A binder for the head-to-tail stopper of an unclassified Fromanvirus faces a chemically mixed surface. Strands and loops present aliphatic and aromatic side chains among polar ones, along with backbone groups that need hydrogen-bond partners. The problem is to cover that surface closely while paying for the water it displaces.

The target sequence is: MKVRNTGDTPAAELRPGDLVIRDNVVFEVKHVEYVPVAEKVRVDAEFTTVLATYSHQMDLSAHERLTRLELEV

The starting design, a 79-residue minibinder, is: NREERQKLQIAEQFFSETGLDKEKASPSQINIVAQRAASALGLEDKVNPIPVDASKFLSPEIFEKSEKLLKRLKKKYLQ

Co-folded model of the target and the binder:
Amino acid sequence: MKVRNTGDTPAAELRPGDLVIRDNVVFEVKHVEYVPVAEKVRVDAEFTTVLATYSHQMDLSAHERLTRLELEV
Amino acid sequence: NREERQKLQIAEQFFSETGLDKEKASPSQINIVAQRAASALGLEDKVNPIPVDASKFLSPEIFEKSEKLLKRLKKKYLQ
């Protein structure tokens, strides 16, 4: 399975099902909570290794850009 | 299955011999250990294996221990 970089995306525009890469780890976005007043986004994501699937929560600036990936078949 | 149990056993060996605390490890550190466990068995990691500079995410002490262990395991399982 291969992935392709489709460009940077503001954290506020992330949607469940998106793949993002951060610190050389590919995360699948599961939930996004956007707090416009604070300009913050909480992202619940998962990453999978040969060992297991792990949950990870990120607290991001709404303006922070993350590299989004697309799965290639 | 036996292969999955072997990967988990090797990953545990990486955590224990390097001193990396798996309870506090970052996603990058967990991914590095998983990739090295798979590499020791000659297996490809099914998560997109973007090349990772382990020295960027591990202290020099932990990195050195991880490198020594990986070389030892490759000799054991791939020769």

Structures and rankings here all come from computation, and no affinity is measured. Every edit is made in the binder, and each trial starts from, and is compared with, the best design so far.

## Trial 1: A34I

The binder's A34, on helix 2, rests against target T49 and L51. What happens when A34I puts a larger hydrophobic group there?

Prediction: The variant ranks lower, and A34 stays. No reliable binding arrangement emerges, so the isoleucine's contacts cannot be read. Possibly this spot has room for little more than a methyl group.

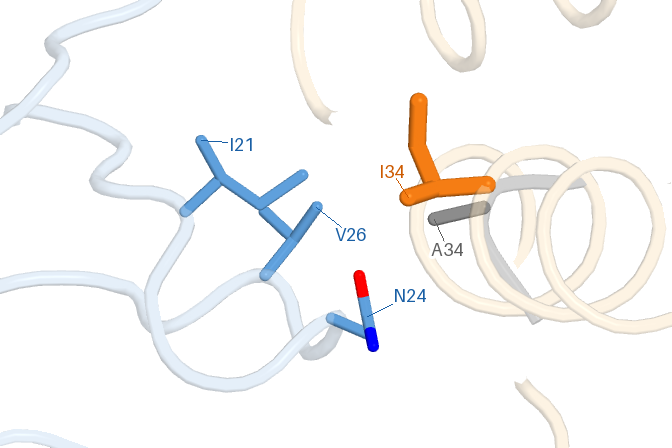
A34I near target I21, N24 and V26, with the old binder overlaid on the new pose, the old side chain gray, the new one orange and target residues blue. Dashes in these pictures mark polar contacts in a single prediction; some don't hold up in repeat predictions, and the text doesn't count them.

## Trial 2: V47Y

V47, in a binder loop, lies against target T48 and T49. How does the design fare with the aromatic ring of V47Y?

Prediction: Predicted affinity increases, and V47Y is carried forward. The tyrosine keeps both threonine contacts and also reaches target V50. Its broad ring probably covers surface that valine is too short to bury.

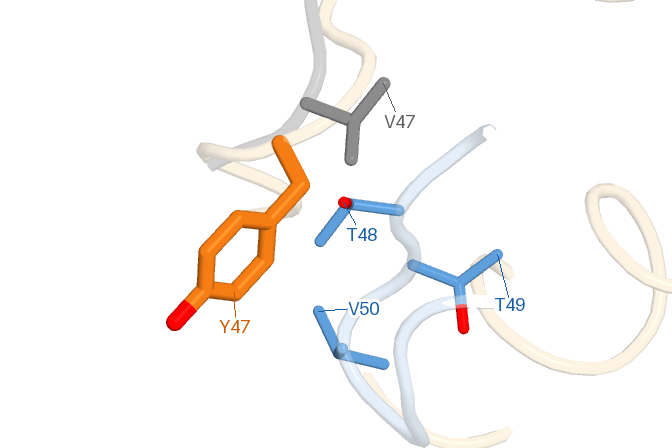
V47Y beside target T48, T49 and V50.

## Trial 3: K7N

On helix 1, the binder's K7 leans on target V50. What follows when K7N shortens the side chain and removes its charge?

Prediction: The ranking is about the same, so K7 remains. Asparagine only grazes target V50. Elsewhere, binder E12 meets target L51 and binder D45 forms a backbone hydrogen bond with target M1, while binder Y47 and F57 lose target T48 and D23, respectively. These changes may cancel.

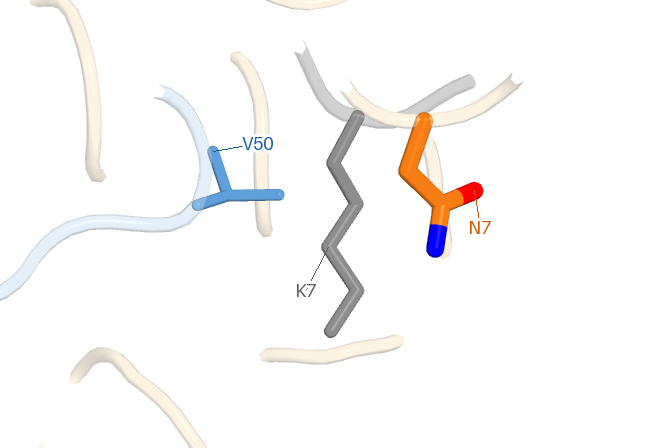
K7N near target V50, with the old binder overlaid on the new pose.

## Trial 4: K7L

The same lysine, in contact with target V50, becomes purely hydrophobic in K7L. How does leucine compare?

Prediction: Predicted affinity is essentially unchanged, and K7 again stays. Leucine just brushes target V50 and L51, while the binder's loop loses packing against target T48, T49 and I21. With both replacements near neutral, position 7 appears tolerant.

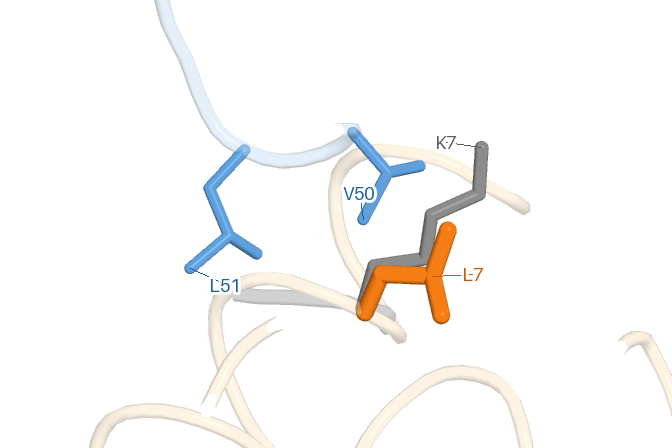
K7L near target V50 and L51.

## Trial 5: N31Q

The binder's N31, on helix 2, makes only glancing contact with target N24, V25 and T49. N31Q keeps the amide and adds one methylene. What does that length do?

Prediction: This design ranks higher and becomes the best design so far. Q31 settles against target T49. Binder K7 also gains a hydrogen bond to the backbone of target V50, and binder P49 meets target V26. The longer side chain plausibly closes a small gap.

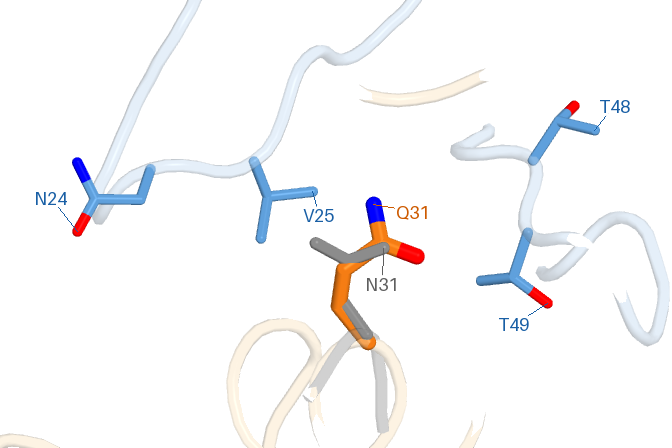
N31Q among target N24, V25, T48 and T49.

## Trial 6: Y47E

The binder's Y47 covers target T48, T49 and V50. How does that patch respond when Y47E offers it a carboxylate?

Prediction: Predicted affinity decreases, and the tyrosine is retained. E47 leaves the patch and merely skims target M1. Binder K7 and N48 lose their hydrogen bonds to the target backbone, and binder P49 parts from target V26. A charged group that favors water is probably a poor cover for threonine and valine methyls.

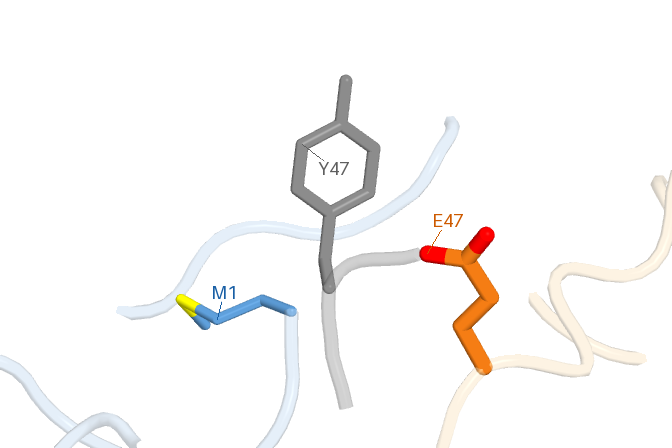
Y47E near target M1, with the old binder overlaid on the new pose.

## Trial 7: P27H

P27, on the binder's helix 2, nestles among target V25, F27, F47 and H56. What comes of exchanging its ring for an imidazole in P27H?

Prediction: The histidine variant ranks lower, so P27 stays. H27 keeps only target F47 and H56. Binder F15 and N48 gain packing, but binder K7, Q31 and A34 each lose a contact. Compact, nonpolar proline seems to fit this largely aromatic cluster more closely.

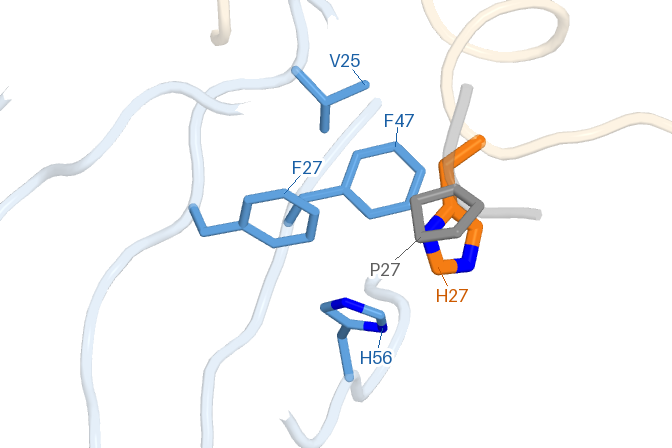
P27H among target V25, F27, F47 and H56.

## Trial 8: E4R+A38L+I50F

In the binder, E4 on helix 1 has no lasting target contact, A38 on helix 2 touches target V50, and I50 in the loop touches target I21 and N24. E4R+A38L+I50F reverses a charge and enlarges two hydrophobic side chains. What is the net effect?

Prediction: The combination ranks higher, and all three edits are carried forward. R4 donates a hydrogen bond to the backbone of target L51, L38 stays on target V50, and F50 spreads across target V3, I21, V26 and L69. Binder K46 gains a backbone hydrogen bond with target M1, while binder K7, Q31 and D45 each give up a contact. Greater hydrophobic burial and the new hydrogen bonds may both help, but no single edit can take the credit.

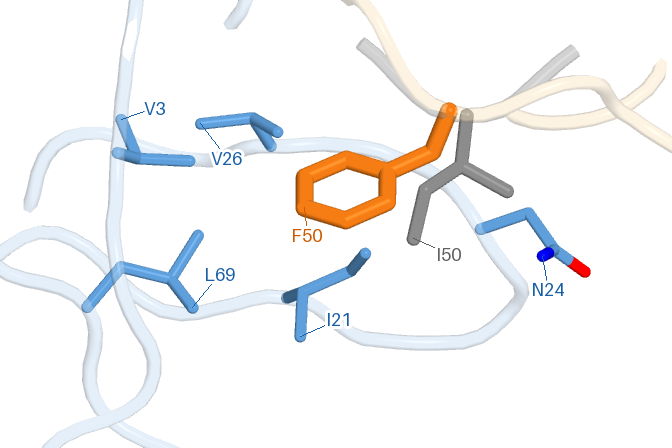
I50F among target V3, I21, N24, V26 and L69.

## Trial 9: E44P

The binder's E44 sits in a loop without a persistent partner on the target. E44P removes its charge and restricts the backbone. Does the interface notice?

Prediction: The two designs rank about level, and E44 is kept. Proline makes no stable target contact either, which suggests that this side chain contributes little to the interface.

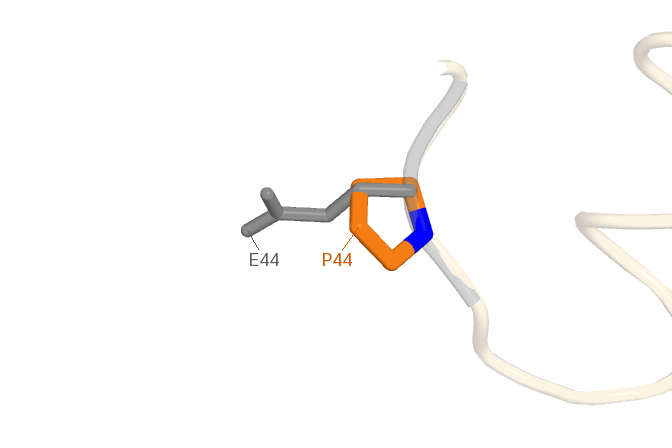
E44P, with no target residue close enough to be drawn.

## Trial 10: F50W

The binder's F50 lies across target V3, I21, V26 and L69. How does the larger ring system of F50W compare?

Prediction: Predicted affinity decreases, leaving F50 in place. Tryptophan holds only target V3 and V26. Hydrogen bonds also shuffle: binder K46 loses target M1, binder N48 switches from target N24 to T48, and binder Q31 picks up target N24. The indole may be too bulky to seat as the phenyl ring does.

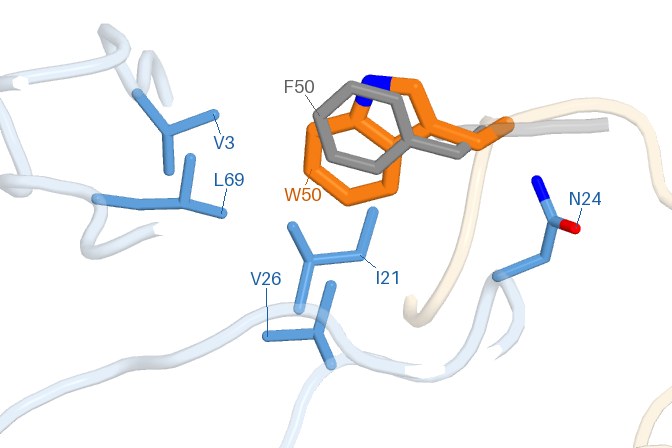
F50W among target V3, I21, N24, V26 and L69.

## Trial 11: I30F

On helix 2, the binder's I30 presses against target F47 and Y54. What happens when I30F sets a third aromatic ring beside those two?

Prediction: The design ranks far lower, and I30 stays. Phenylalanine touches the same two residues, and the backbone hydrogen bond between binder K46 and target M1 disappears. The contacts alone hardly explain so large a drop, though a mismatch in shape could.

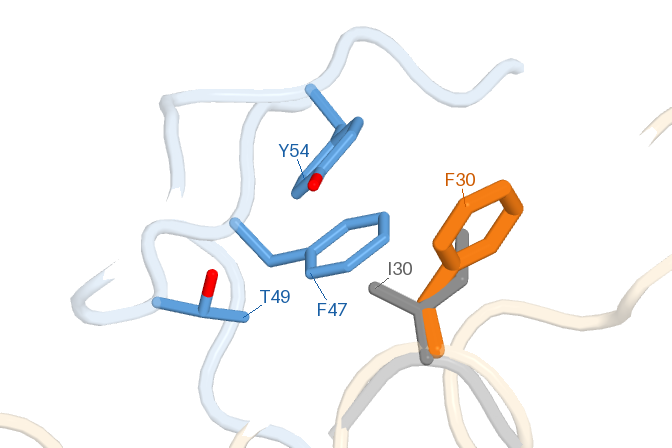
I30F beside target F47, T49 and Y54.

## Trial 12: S28F

The binder's S28, also on helix 2, forms a hydrogen bond with the backbone of target D23. S28F exchanges its hydroxyl for a phenyl ring. How does the trade work out?

Prediction: Predicted affinity increases, and S28F joins the best design so far. F28 lies against target D23 and V25. Binder K56 gains a salt bridge with target D23, and target N24 gains packing from binder F50 and a hydrogen bond from the backbone of binder P51. Binder P27 loses target V25, and binder F50 loses target L69. The added burial and polar contacts apparently outweigh the losses.

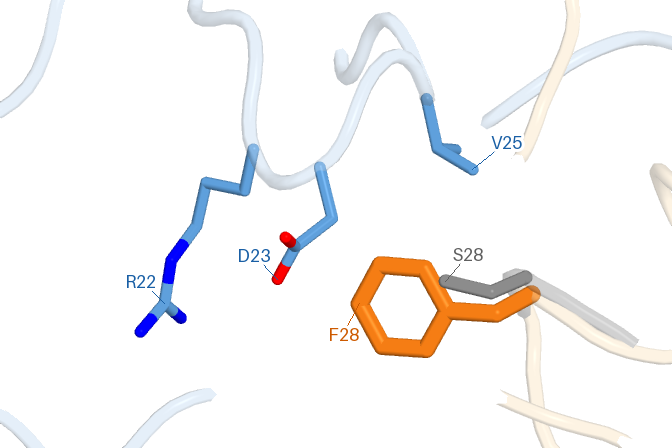
S28F beside target R22, D23 and V25.

## Trial 13: Y47Q

The binder's Y47 still spans target T48, T49 and V50. What does Y47Q, with its flexible, uncharged amide, do here?

Prediction: Glutamine ranks lower than tyrosine, which is kept. Q47 makes only faint contact with those three residues, and binder F50 comes away from target V3, I21 and V26. Charge is therefore unlikely to be the whole reason for the glutamate result. The ring may both cover its own patch and position the rest of the loop.

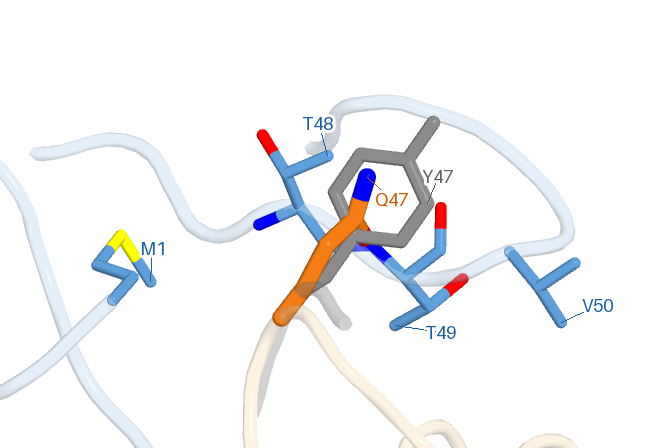
Y47Q near target M1, T48, T49 and V50.

## Trial 14: F50D

The binder's F50 now contacts target V3, I21, N24 and V26. What results when F50D substitutes a short acidic side chain?

Prediction: Predicted affinity decreases sharply, and F50 remains. Aspartate scarcely reaches target N24, and binder Y47 loses target T48. The likely cost is that three hydrophobic target side chains lose their cover, with nothing for the carboxylate to gain among them.

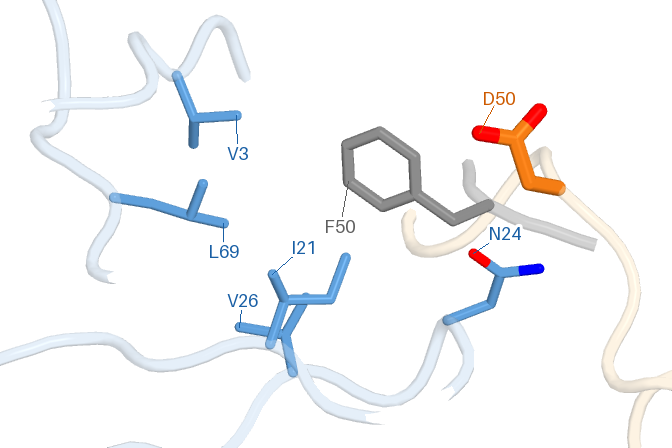
F50D near target V3, I21, N24, V26 and L69.

## Trial 15: L38I

L38, on the binder's helix 2, sits against target V50. L38I keeps the same atoms and moves the branch nearer the backbone. How much does that matter?

Prediction: The isomer ranks far lower, so L38 stays. I38 still touches target V50, and binder F28 and Q31 gain contacts. However, binder Y47 loses target T48 and T49, and binder N48 loses its hydrogen bond to target N24. Branching at the beta carbon may shift local packing enough to unseat the loop.

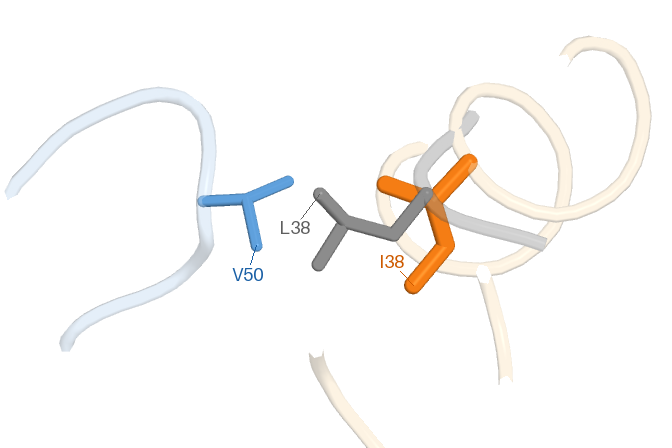
L38I beside target V50.

## Trial 16: Y47D+N48D+I62T

In the binder's loop, Y47 covers target T48, T49 and V50, and N48 bonds to the backbone of target N24. Binder I62, on helix 3, has no regular target contact. Where does Y47D+N48D+I62T leave the design?

Prediction: There is a large decrease in predicted affinity, and none of the edits is kept. None of the new residues holds a target contact. Binder K7 also loses target V50, and binder F50 loses target V3 and I21. Removing the tyrosine probably contributes, given the earlier trials at 47, but the three effects cannot be separated.

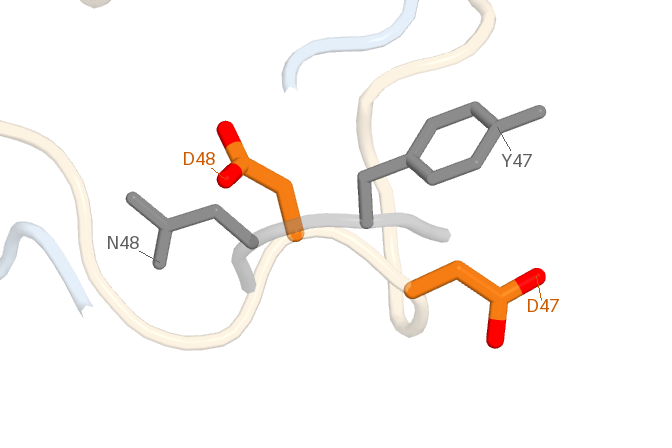
Y47D+N48D, with the old binder overlaid on the new pose and no target residue close enough to be drawn.

## Trial 17: I30L

The binder's I30 rests on target F47 and Y54. I30L preserves size and hydrophobicity while changing the branching. How does it rank?

Prediction: It ranks lower, and I30 is retained. Leucine meets the same two target residues, so the contacts do not explain the difference. Together with I30F, the result suggests that isoleucine's particular shape suits these rings.

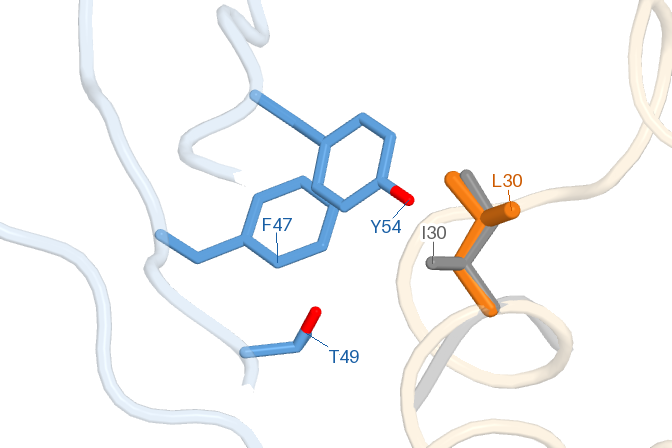
I30L beside target F47, T49 and Y54.

## What this target wants from a binder

The overall best design is the one from trial 12, carrying E4R+S28F+N31Q+A38L+V47Y+I50F. It ranks far higher than the start, and its interface is predicted with confidence.

Its sequence is: NRERRQKLQIAEQFFSETGLDKEKASPFQIQIVAQRALSALGLEDKYNPFPVDASKFLSPEIFEKSEKLLKRLKKKYLQ

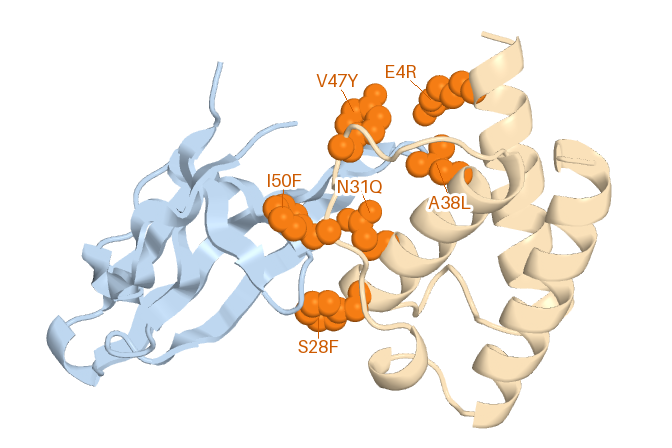
The whole final complex, with the target pale blue, the binder pale orange and the side chains that differ from the start shown as orange spheres.

The predictions favor two aromatic anchors in the binder's loop: tyrosine at 47 over target T48, T49 and V50, and phenylalanine at 50 over target V3, I21, N24 and V26. Polar contacts surround them, with hydrogen bonds from binder K46 to target M1 and from binder N48 and P51 to target N24, plus a salt bridge from binder K56 to target D23.

On binder helix 2, they favor specific shapes: proline at 27 and isoleucine at 30 against the target's aromatic cluster, phenylalanine at 28 over target D23 and V25, glutamine's reach at 31, a small alanine at 34, and leucine at 38 against target V50. Helix 1 addresses target L51 through binder R4, L8 and A11, although the arginine is never tested alone. Binder positions 7 and 44 tolerate the replacements tried.

The predictions argue against acidic or amide side chains at binder position 47, aspartate at 50, and the bulkier replacements tried at 27, 30, 34 and 50. They also warn against treating leucine and isoleucine as interchangeable, since the modelled interface prefers isoleucine at 30 and leucine at 38.